The target was a bacterial CMP/dCMP-type deaminase domain-containing protein.

Its sequence: MFTETDMFYLNRSVALAAIALDKGNSPYGSVLVADTGQVLFEDHNRDGNGDDTRHPEFEIARWAATNLTADQRAISVVYTSTEHCPMCAAAHAWVGLGRIIYVTSGAEVGQWYREWGAKPTPVAKLPINRVAPDVHVEGPVPELTGQLKEIHHRYFLTL

The starting design, a 64-residue minibinder: DEEEEEELKLIKEFAEELYDNGETDFATLYKKSREFVDEKKLNFSFAEVYLFVINFIYKMELKK

Predicted structure:
């Protein structure tokens, strides 16, 4: 059972995904939250200029490594619209970030795009724990899946 | 500018009405925000309005 506070930050990540879409990017959003509940950093996907590595989870890992102590990283929480891809899962683990909570799995989002007829992506849809076995991961959050799927479908229709 | 201030006032009133009516579950907030933006033809995007609304609701819940 996710807390009311968890649901707020998850919805914030969905709103960031919608903002990414507004700006011509793939619709993904992520929020880094301190153990106190303070939002430390947030971002959305920025691949609209052709750099498919501009993932919010990766930017969070880079920012956290530069701006937080190891102890602060370890007790933080990342809320994200979609489960970390392998690149982002590795970055998260290397910088010692805390638990991850995601709305939809990478596999589920991949299934939506396959059903709509999109080309496969070049990176496998591995679960986070296949890449980073010791990271504490929670999800999916079915209550928010419909909203996220609608946002992704809108993005797909722009392709 | 003056048009932007008027739109922000409308968005705040919308969020206040949702809260006052107890319409605070996230599926409702999402749906109603989409409808509001479509109906009012705002310069603000759905995403901007939705973020405003969820932030407003969360702040009101913290005050309880």
């Amino acid at each position: 059972m996710f807390t009311e506070t968890d649901m707020f930050y998850l919805n914030r990540s969905v709103a960031l995904a919608a903002i990414a879409l507004d700006k011509g990017n793939s619709p993904y959003g992520s929020v880094l939250v301190a153990d106190t509940g303070q939002v430390l950093f947030e971002d959305h996907n920025r691949d609209g200029n052709g750099d498919d590595t501009r993932h919010p989870e990766f930017e969070i890992a880079r920012w956290a490594a530069t701006n937080l102590t190891a102890d602060q990283r370890a007790i933080s929480v990342v809320y994200t619209s979609t489960e970390h891809c392998p690149m982002c899962a590795a970055a998260h683990a290397w910088v010692g970030l805390g638990r991850i909570i995601y709305v939809t799995s990478g596999a589920e989002v991949g299934q939506w795009y396959r059903e709509w007829g999109a080309k496969p992506t070049p990176v496998a849809k591995l679960p986070i724990n296949r890449v980073a076995p010791d990271v504490h991961v929670e999800g999916p959050v079915p209550e928010l899946t419909g909203q996220l799927k609608e946002i992704h479908h809108r993005y797909f229709l722009t392709l | 500018d003056e048009e932007e201030e008027e739109e922000l006032k409308l968005i705040k009133e919308f969020a206040e009405e949702l809260y006052d009516n107890g319409e605070t579950d996230f599926a409702t907030l999402y749906k109603k925000s989409r409808e509001f933006v479509d109906e009012k033809k705002l310069n603000f995007s759905f995403a901007e309005v939705y973020l405003f609304v969820i932030n407003f609701i969360y702040k009101m819940e913290l005050k309880k």

Every structure and outcome here came from computation, and none was measured in an assay.

The first step was Y58H, in the binder's third helix, where the tyrosine rested against the target's F8. Here's my read on Y58H: a large predicted gain in affinity, which made it the new baseline. The histidine also lay against F8. A smaller, more polar ring may have fitted better there, but the contacts didn't explain the gain.

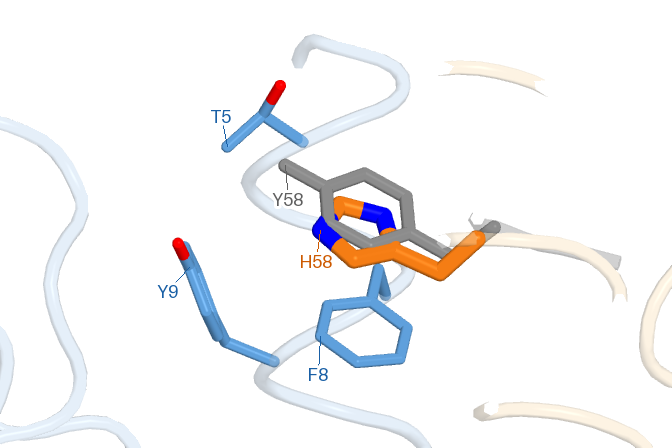
Y58H beside target T5, F8 and Y9, with the old side chain gray, the new one orange and target residues blue. Here and below, any dashes link polar atoms that lie close in one sampled model; the text follows the consensus of the predictions, so the two can differ.

Next came R34Q, in helix 2. The arginine formed a salt bridge with target E150 and touched the like-charged target R154. Honestly, the mutant looked like a setback in the prediction, so R34 stayed. Glutamine made no steady contact with the target, suggesting that the salt bridge had been worth more than any repulsion cost.

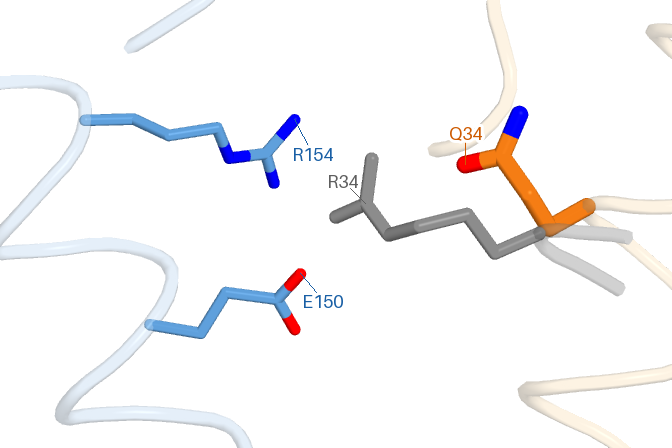
R34Q with target E150 and R154.

A27L enlarged a helix 2 alanine that only grazed target Q147. After A27L, the binder's predicted affinity was about level with the baseline, and the change was not kept. Leucine did settle against Q147, but a greasy contact with a polar side chain apparently added little.

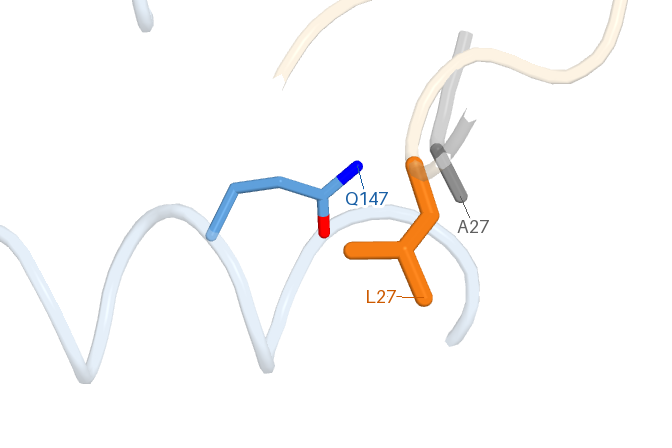
A27L next to target Q147.

A27L+Y30K paired that change with one at binder Y30, which lay against target Q147, E150 and I151 and hydrogen-bonded to E150. Applied to the baseline, the pair strongly disfavored predicted binding and was dropped. L27 only brushed Q147, K30 hydrogen-bonded to it, and the binder's R34 lost its salt bridge. Since A27L alone had been neutral, suspicion fell on the lysine.

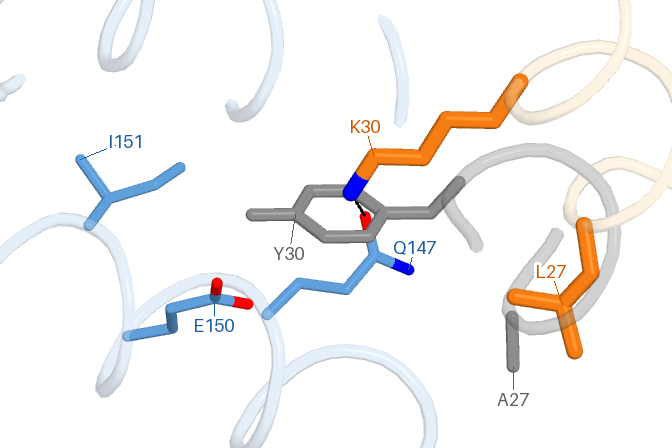
A27L+Y30K with target Q147, E150 and I151.

N55Y replaced a helix 3 asparagine that hydrogen-bonded to target R12. My read on N55Y: probably no real difference in predicted affinity, so the baseline stood. Tyrosine hardly reached R12, while binder I57, H58 and E61 picked up contacts around target F8 and Y9. Either those compensated, or the hydrogen bond mattered little.

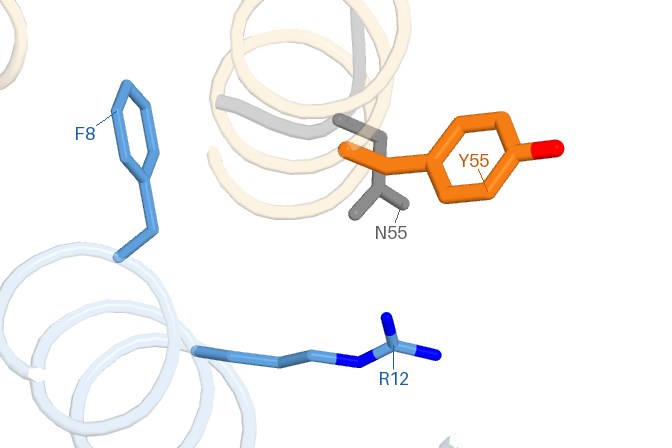
N55Y near target F8 and R12.

Then Y30K came alone, removing the ring that covered target Q147, E150 and I151. Honestly, this mutant looked far weaker in the prediction, and it was discarded. Lysine barely reached Q147, and binder R34 again lost its bridge to E150. A positive charge near a glutamate might sound attractive, but this patch seemed to need the ring's broad surface.

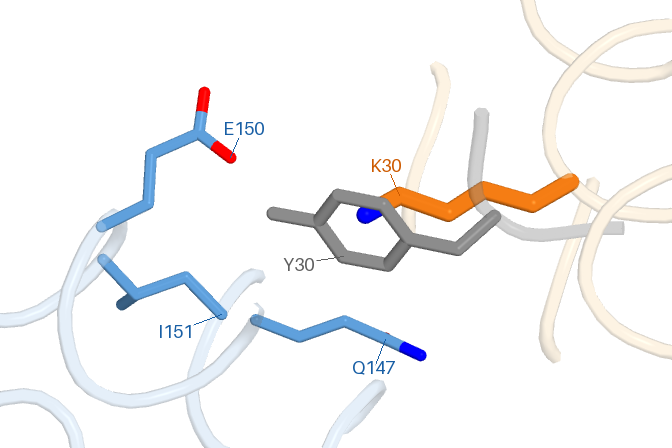
Y30K facing target Q147, E150 and I151.

S45N changed the loop serine just before helix 3, which hydrogen-bonded to target D22. After S45N, the binder showed a large loss in computed affinity, so serine remained. Asparagine touched D22 without making that bond; perhaps its longer, polar side chain fitted poorly so close to the target.

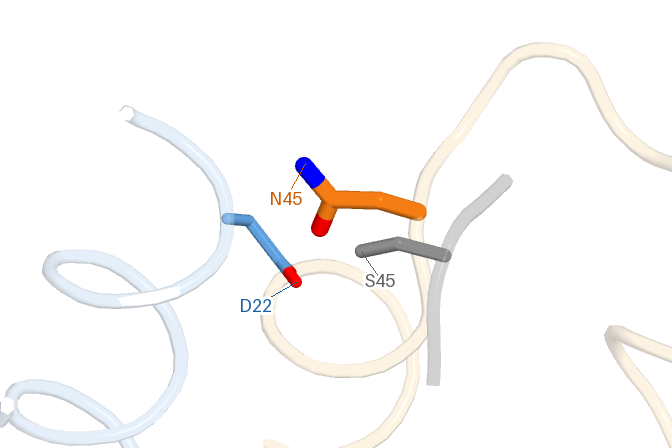
S45N beside target D22.

F26Q took a helix 2 phenylalanine away from target M7, F8 and N11. Applied to the baseline, it heavily disfavored modelled binding and was rejected. The prediction could no longer place the binder with confidence, so I had no new contacts to interpret. My inference was that the ring served as a hydrophobic anchor.

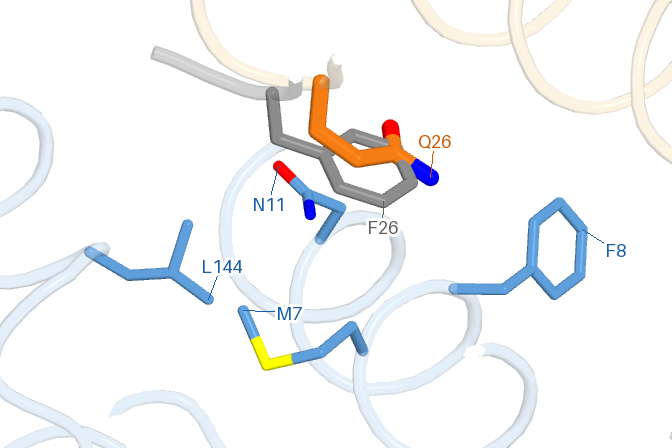
F26Q with target M7, F8, N11 and L144.

D25S+Y30F altered a loop aspartate with no steady target contact, along with the tyrosine bonded to target E150. Here's my read on the pair: predicted affinity was essentially unchanged, and neither change was kept. S25 made no steady contact either, while F30 still covered target Q147, E150 and I151. That suggested the ring mattered more than its hydroxyl.

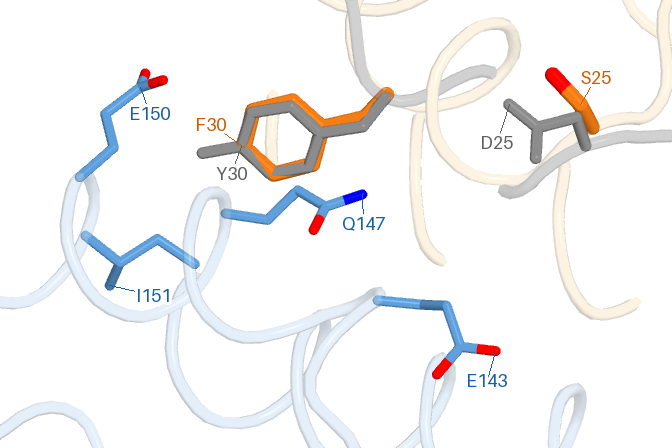
D25S+Y30F with target E143, Q147, E150 and I151.

L51D put an acid in helix 3, where leucine had rested on target R12 and A15. Frankly, the mutant looked like a long stride backward in predicted binding, and the baseline held. Aspartate formed a salt bridge with R12 but lost A15, and binder I54 came off R12. The new charge pair probably couldn't repay the lost packing and the cost of stripping water from a carboxylate.

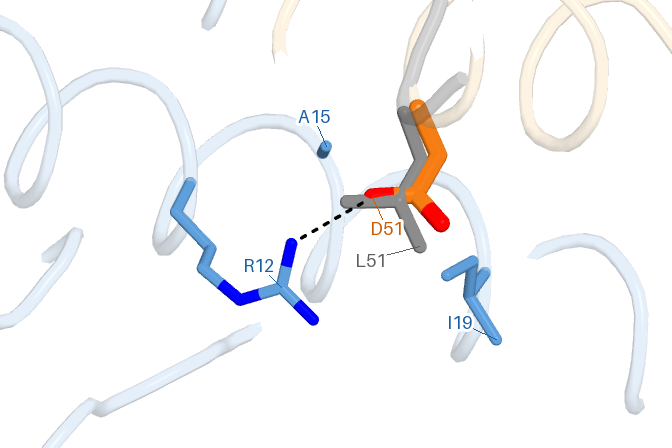
L51D among target R12, A15 and I19.

R34F+N55W put aromatics in place of the arginine paired with target E150 and the asparagine bonded to target R12. After both changes, predicted affinity fell far below the baseline, and they were set aside. F34 found no steady partner, and W55 only skimmed R12. Losing the salt bridge plausibly hurt, as with R34Q, but this step couldn't divide the blame.

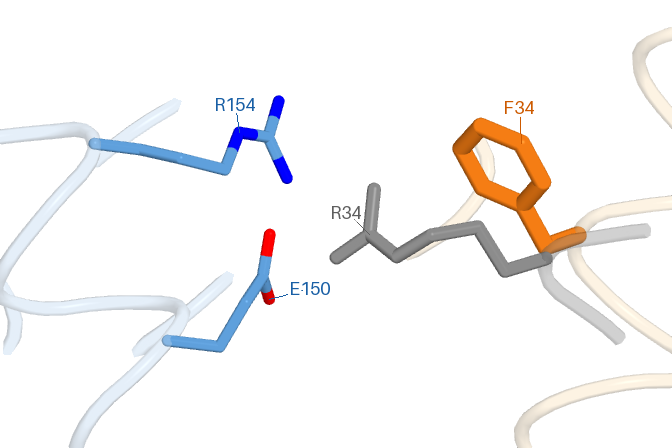
R34F, from R34F+N55W, with target E150 and R154.

L51Y+E61K changed two helix 3 residues: the leucine on target R12 and A15, and a glutamate close to the like-charged target E4. Applied to the baseline, the pair favored predicted binding, and both changes were carried forward. Y51 spread across target R12, A15, L16, I19 and E42, hydrogen-bonding to R12 and E42, while K61 formed a salt bridge with E4. Meanwhile, binder Y30 lost touch with target I151, and binder R34 with target R154. Wider packing and better charge matching could each have helped, but neither change was tried alone.

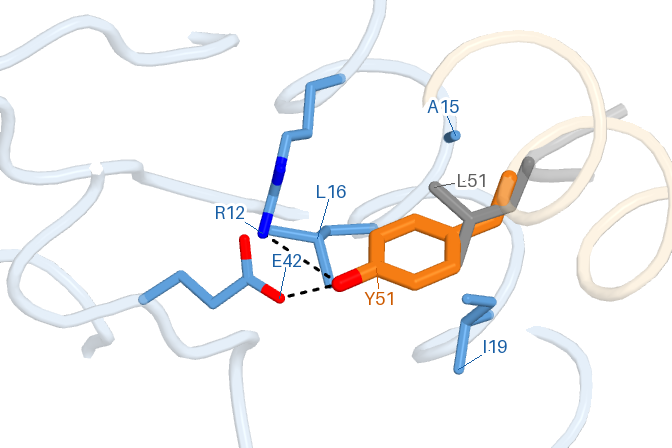
L51Y, from L51Y+E61K, with target R12, A15, L16, I19 and E42.

Y30F was then tried on this baseline, where the tyrosine leaned on target Q147. My read on Y30F: probably no real difference in computed affinity, so tyrosine stayed. Phenylalanine contacted target Q147 and I151, and once more the hydroxyl appeared dispensable.

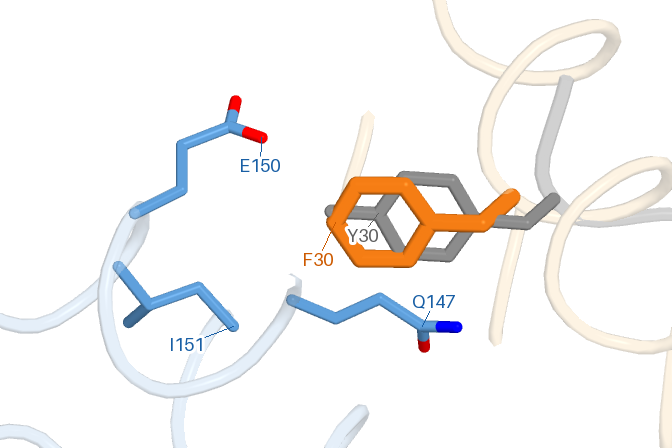
Y30F beside target Q147, E150 and I151.

F26Q+Y30N swapped two helix 2 rings for amides; the first had sat on target M7, F8 and N11, the second on target Q147. Honestly, the mutant looked like a major loss in predicted binding, and it went no further. Q26 touched F8 and hydrogen-bonded to N11 but lost M7, and N30 hydrogen-bonded to Q147. Those bonds were apparently poor substitutes for aromatic packing, though F26Q alone had already been very costly.

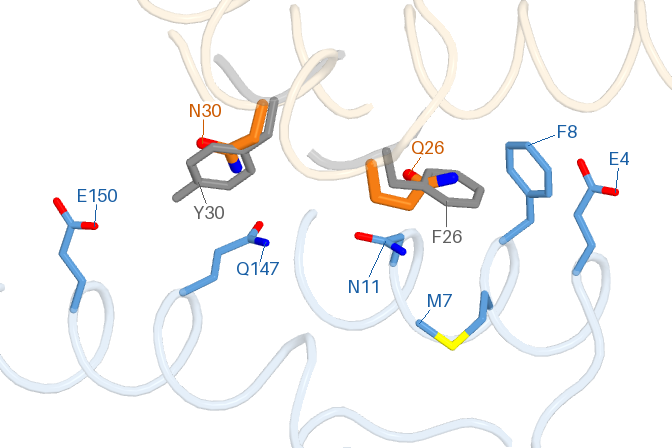
F26Q+Y30N with target E4, M7, F8, N11, Q147 and E150.

E48Y replaced a helix 3 glutamate that just brushed target I19. After E48Y, the binder's expected affinity roughly matched the baseline, which stayed as it was. Tyrosine also only brushed I19, so the ring seemed to find little extra surface to cover.

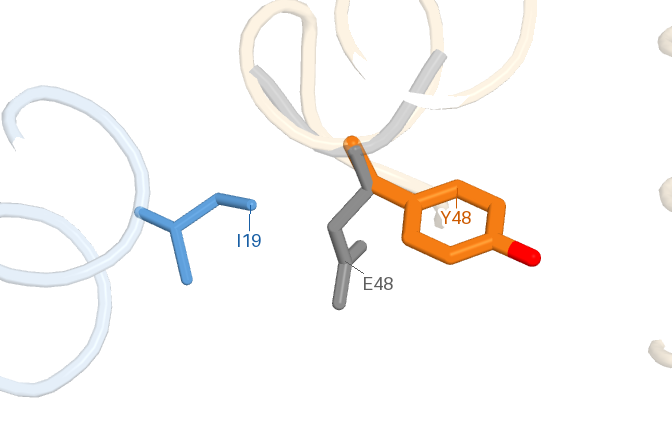
E48Y near target I19.

A47G removed a methyl group near the start of helix 3 that sat against target A18 and I19. Applied to the baseline, it favored modelled binding and was adopted. The glycine's backbone hydrogen-bonded to target D22, and binder S45 now nestled against D22 too. Binder Y30 and R34 also regained contact with target E150 and R154, respectively. Removing the side chain probably let the backbone approach more closely.

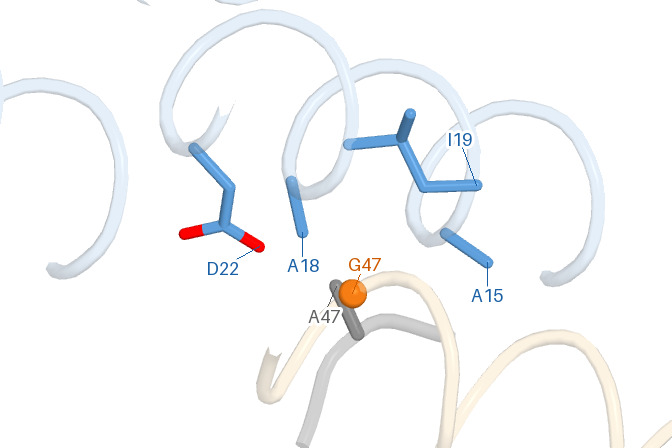
A47G with target A15, A18, I19 and D22.

S45P changed the loop serine, which now both touched and hydrogen-bonded to target D22. Here's my read on S45P: about the same predicted affinity, so it was not taken up. Proline kept the contact without the bond, and binder F26 gained a contact with target L144. The serine's bond thus seemed dispensable, at least with G47 present, and the earlier trouble with asparagine may have been one of shape.

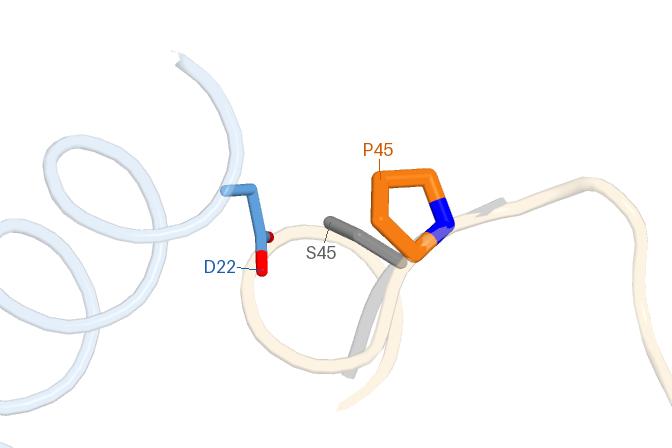
S45P next to target D22.

E48D shortened the helix 3 glutamate that lay at the fringe of target I19 and D22. Honestly, the mutant looked like a wash in the prediction, and glutamate stayed. Aspartate made the same glancing contacts, consistent with a position that contributed little.

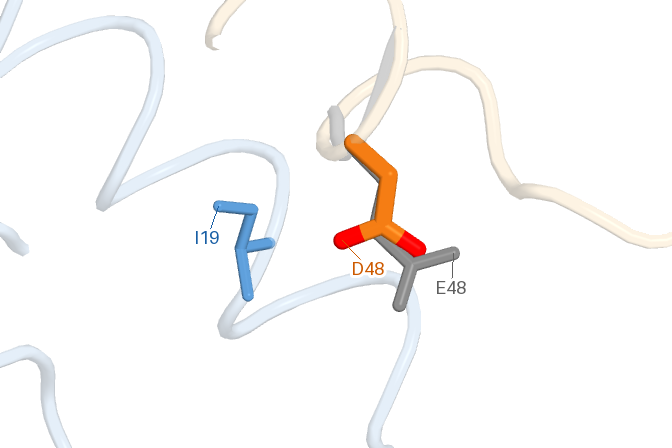
E48D beside target I19.

The best design therefore carried A47G+L51Y+Y58H+E61K. It was predicted to bind far better than the start, and its interface was modelled with confidence.

Its sequence: DEEEEEELKLIKEFAEELYDNGETDFATLYKKSREFVDEKKLNFSFGEVYYFVINFIHKMKLKK

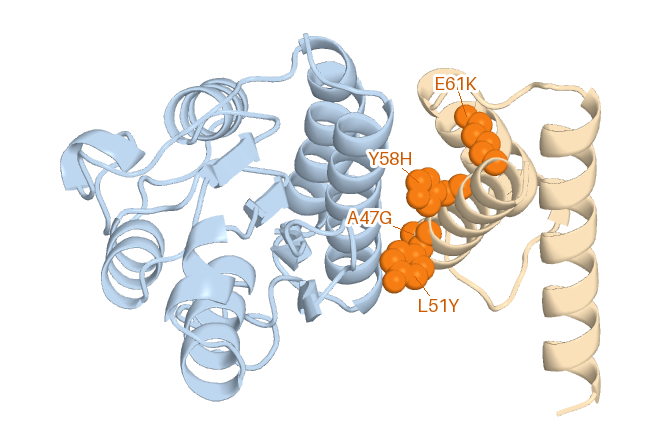
The whole final complex, with the target pale blue, the binder pale orange and side chains that differ from the start as orange spheres.

So what did this target want from a binder? On helix 2, the predictions favored phenylalanine at 26 against target M7, F8 and N11, tyrosine or phenylalanine at 30 by target Q147, and arginine at 34 paired with target E150. On helix 3, they favored glycine at 47, offering its backbone to target D22, and histidine over tyrosine at 58, against target F8. They also favored, as a pair, tyrosine at 51 reaching target R12 and E42 and lysine at 61 opposite target E4. Binder F46, Y50 and I54 contacted the target as well, but were never varied.

Serine or proline served at binder position 45, and the single changes at 27, 48 and 55 made little difference. The predictions argued against asparagine at 45, aspartate at 51, giving up the arginine at 34, and trading the rings at 26 or 30 for flexible polar side chains. In these models, a new hydrogen bond or salt bridge repeatedly failed to make up for the loss of a large, well-packed side chain.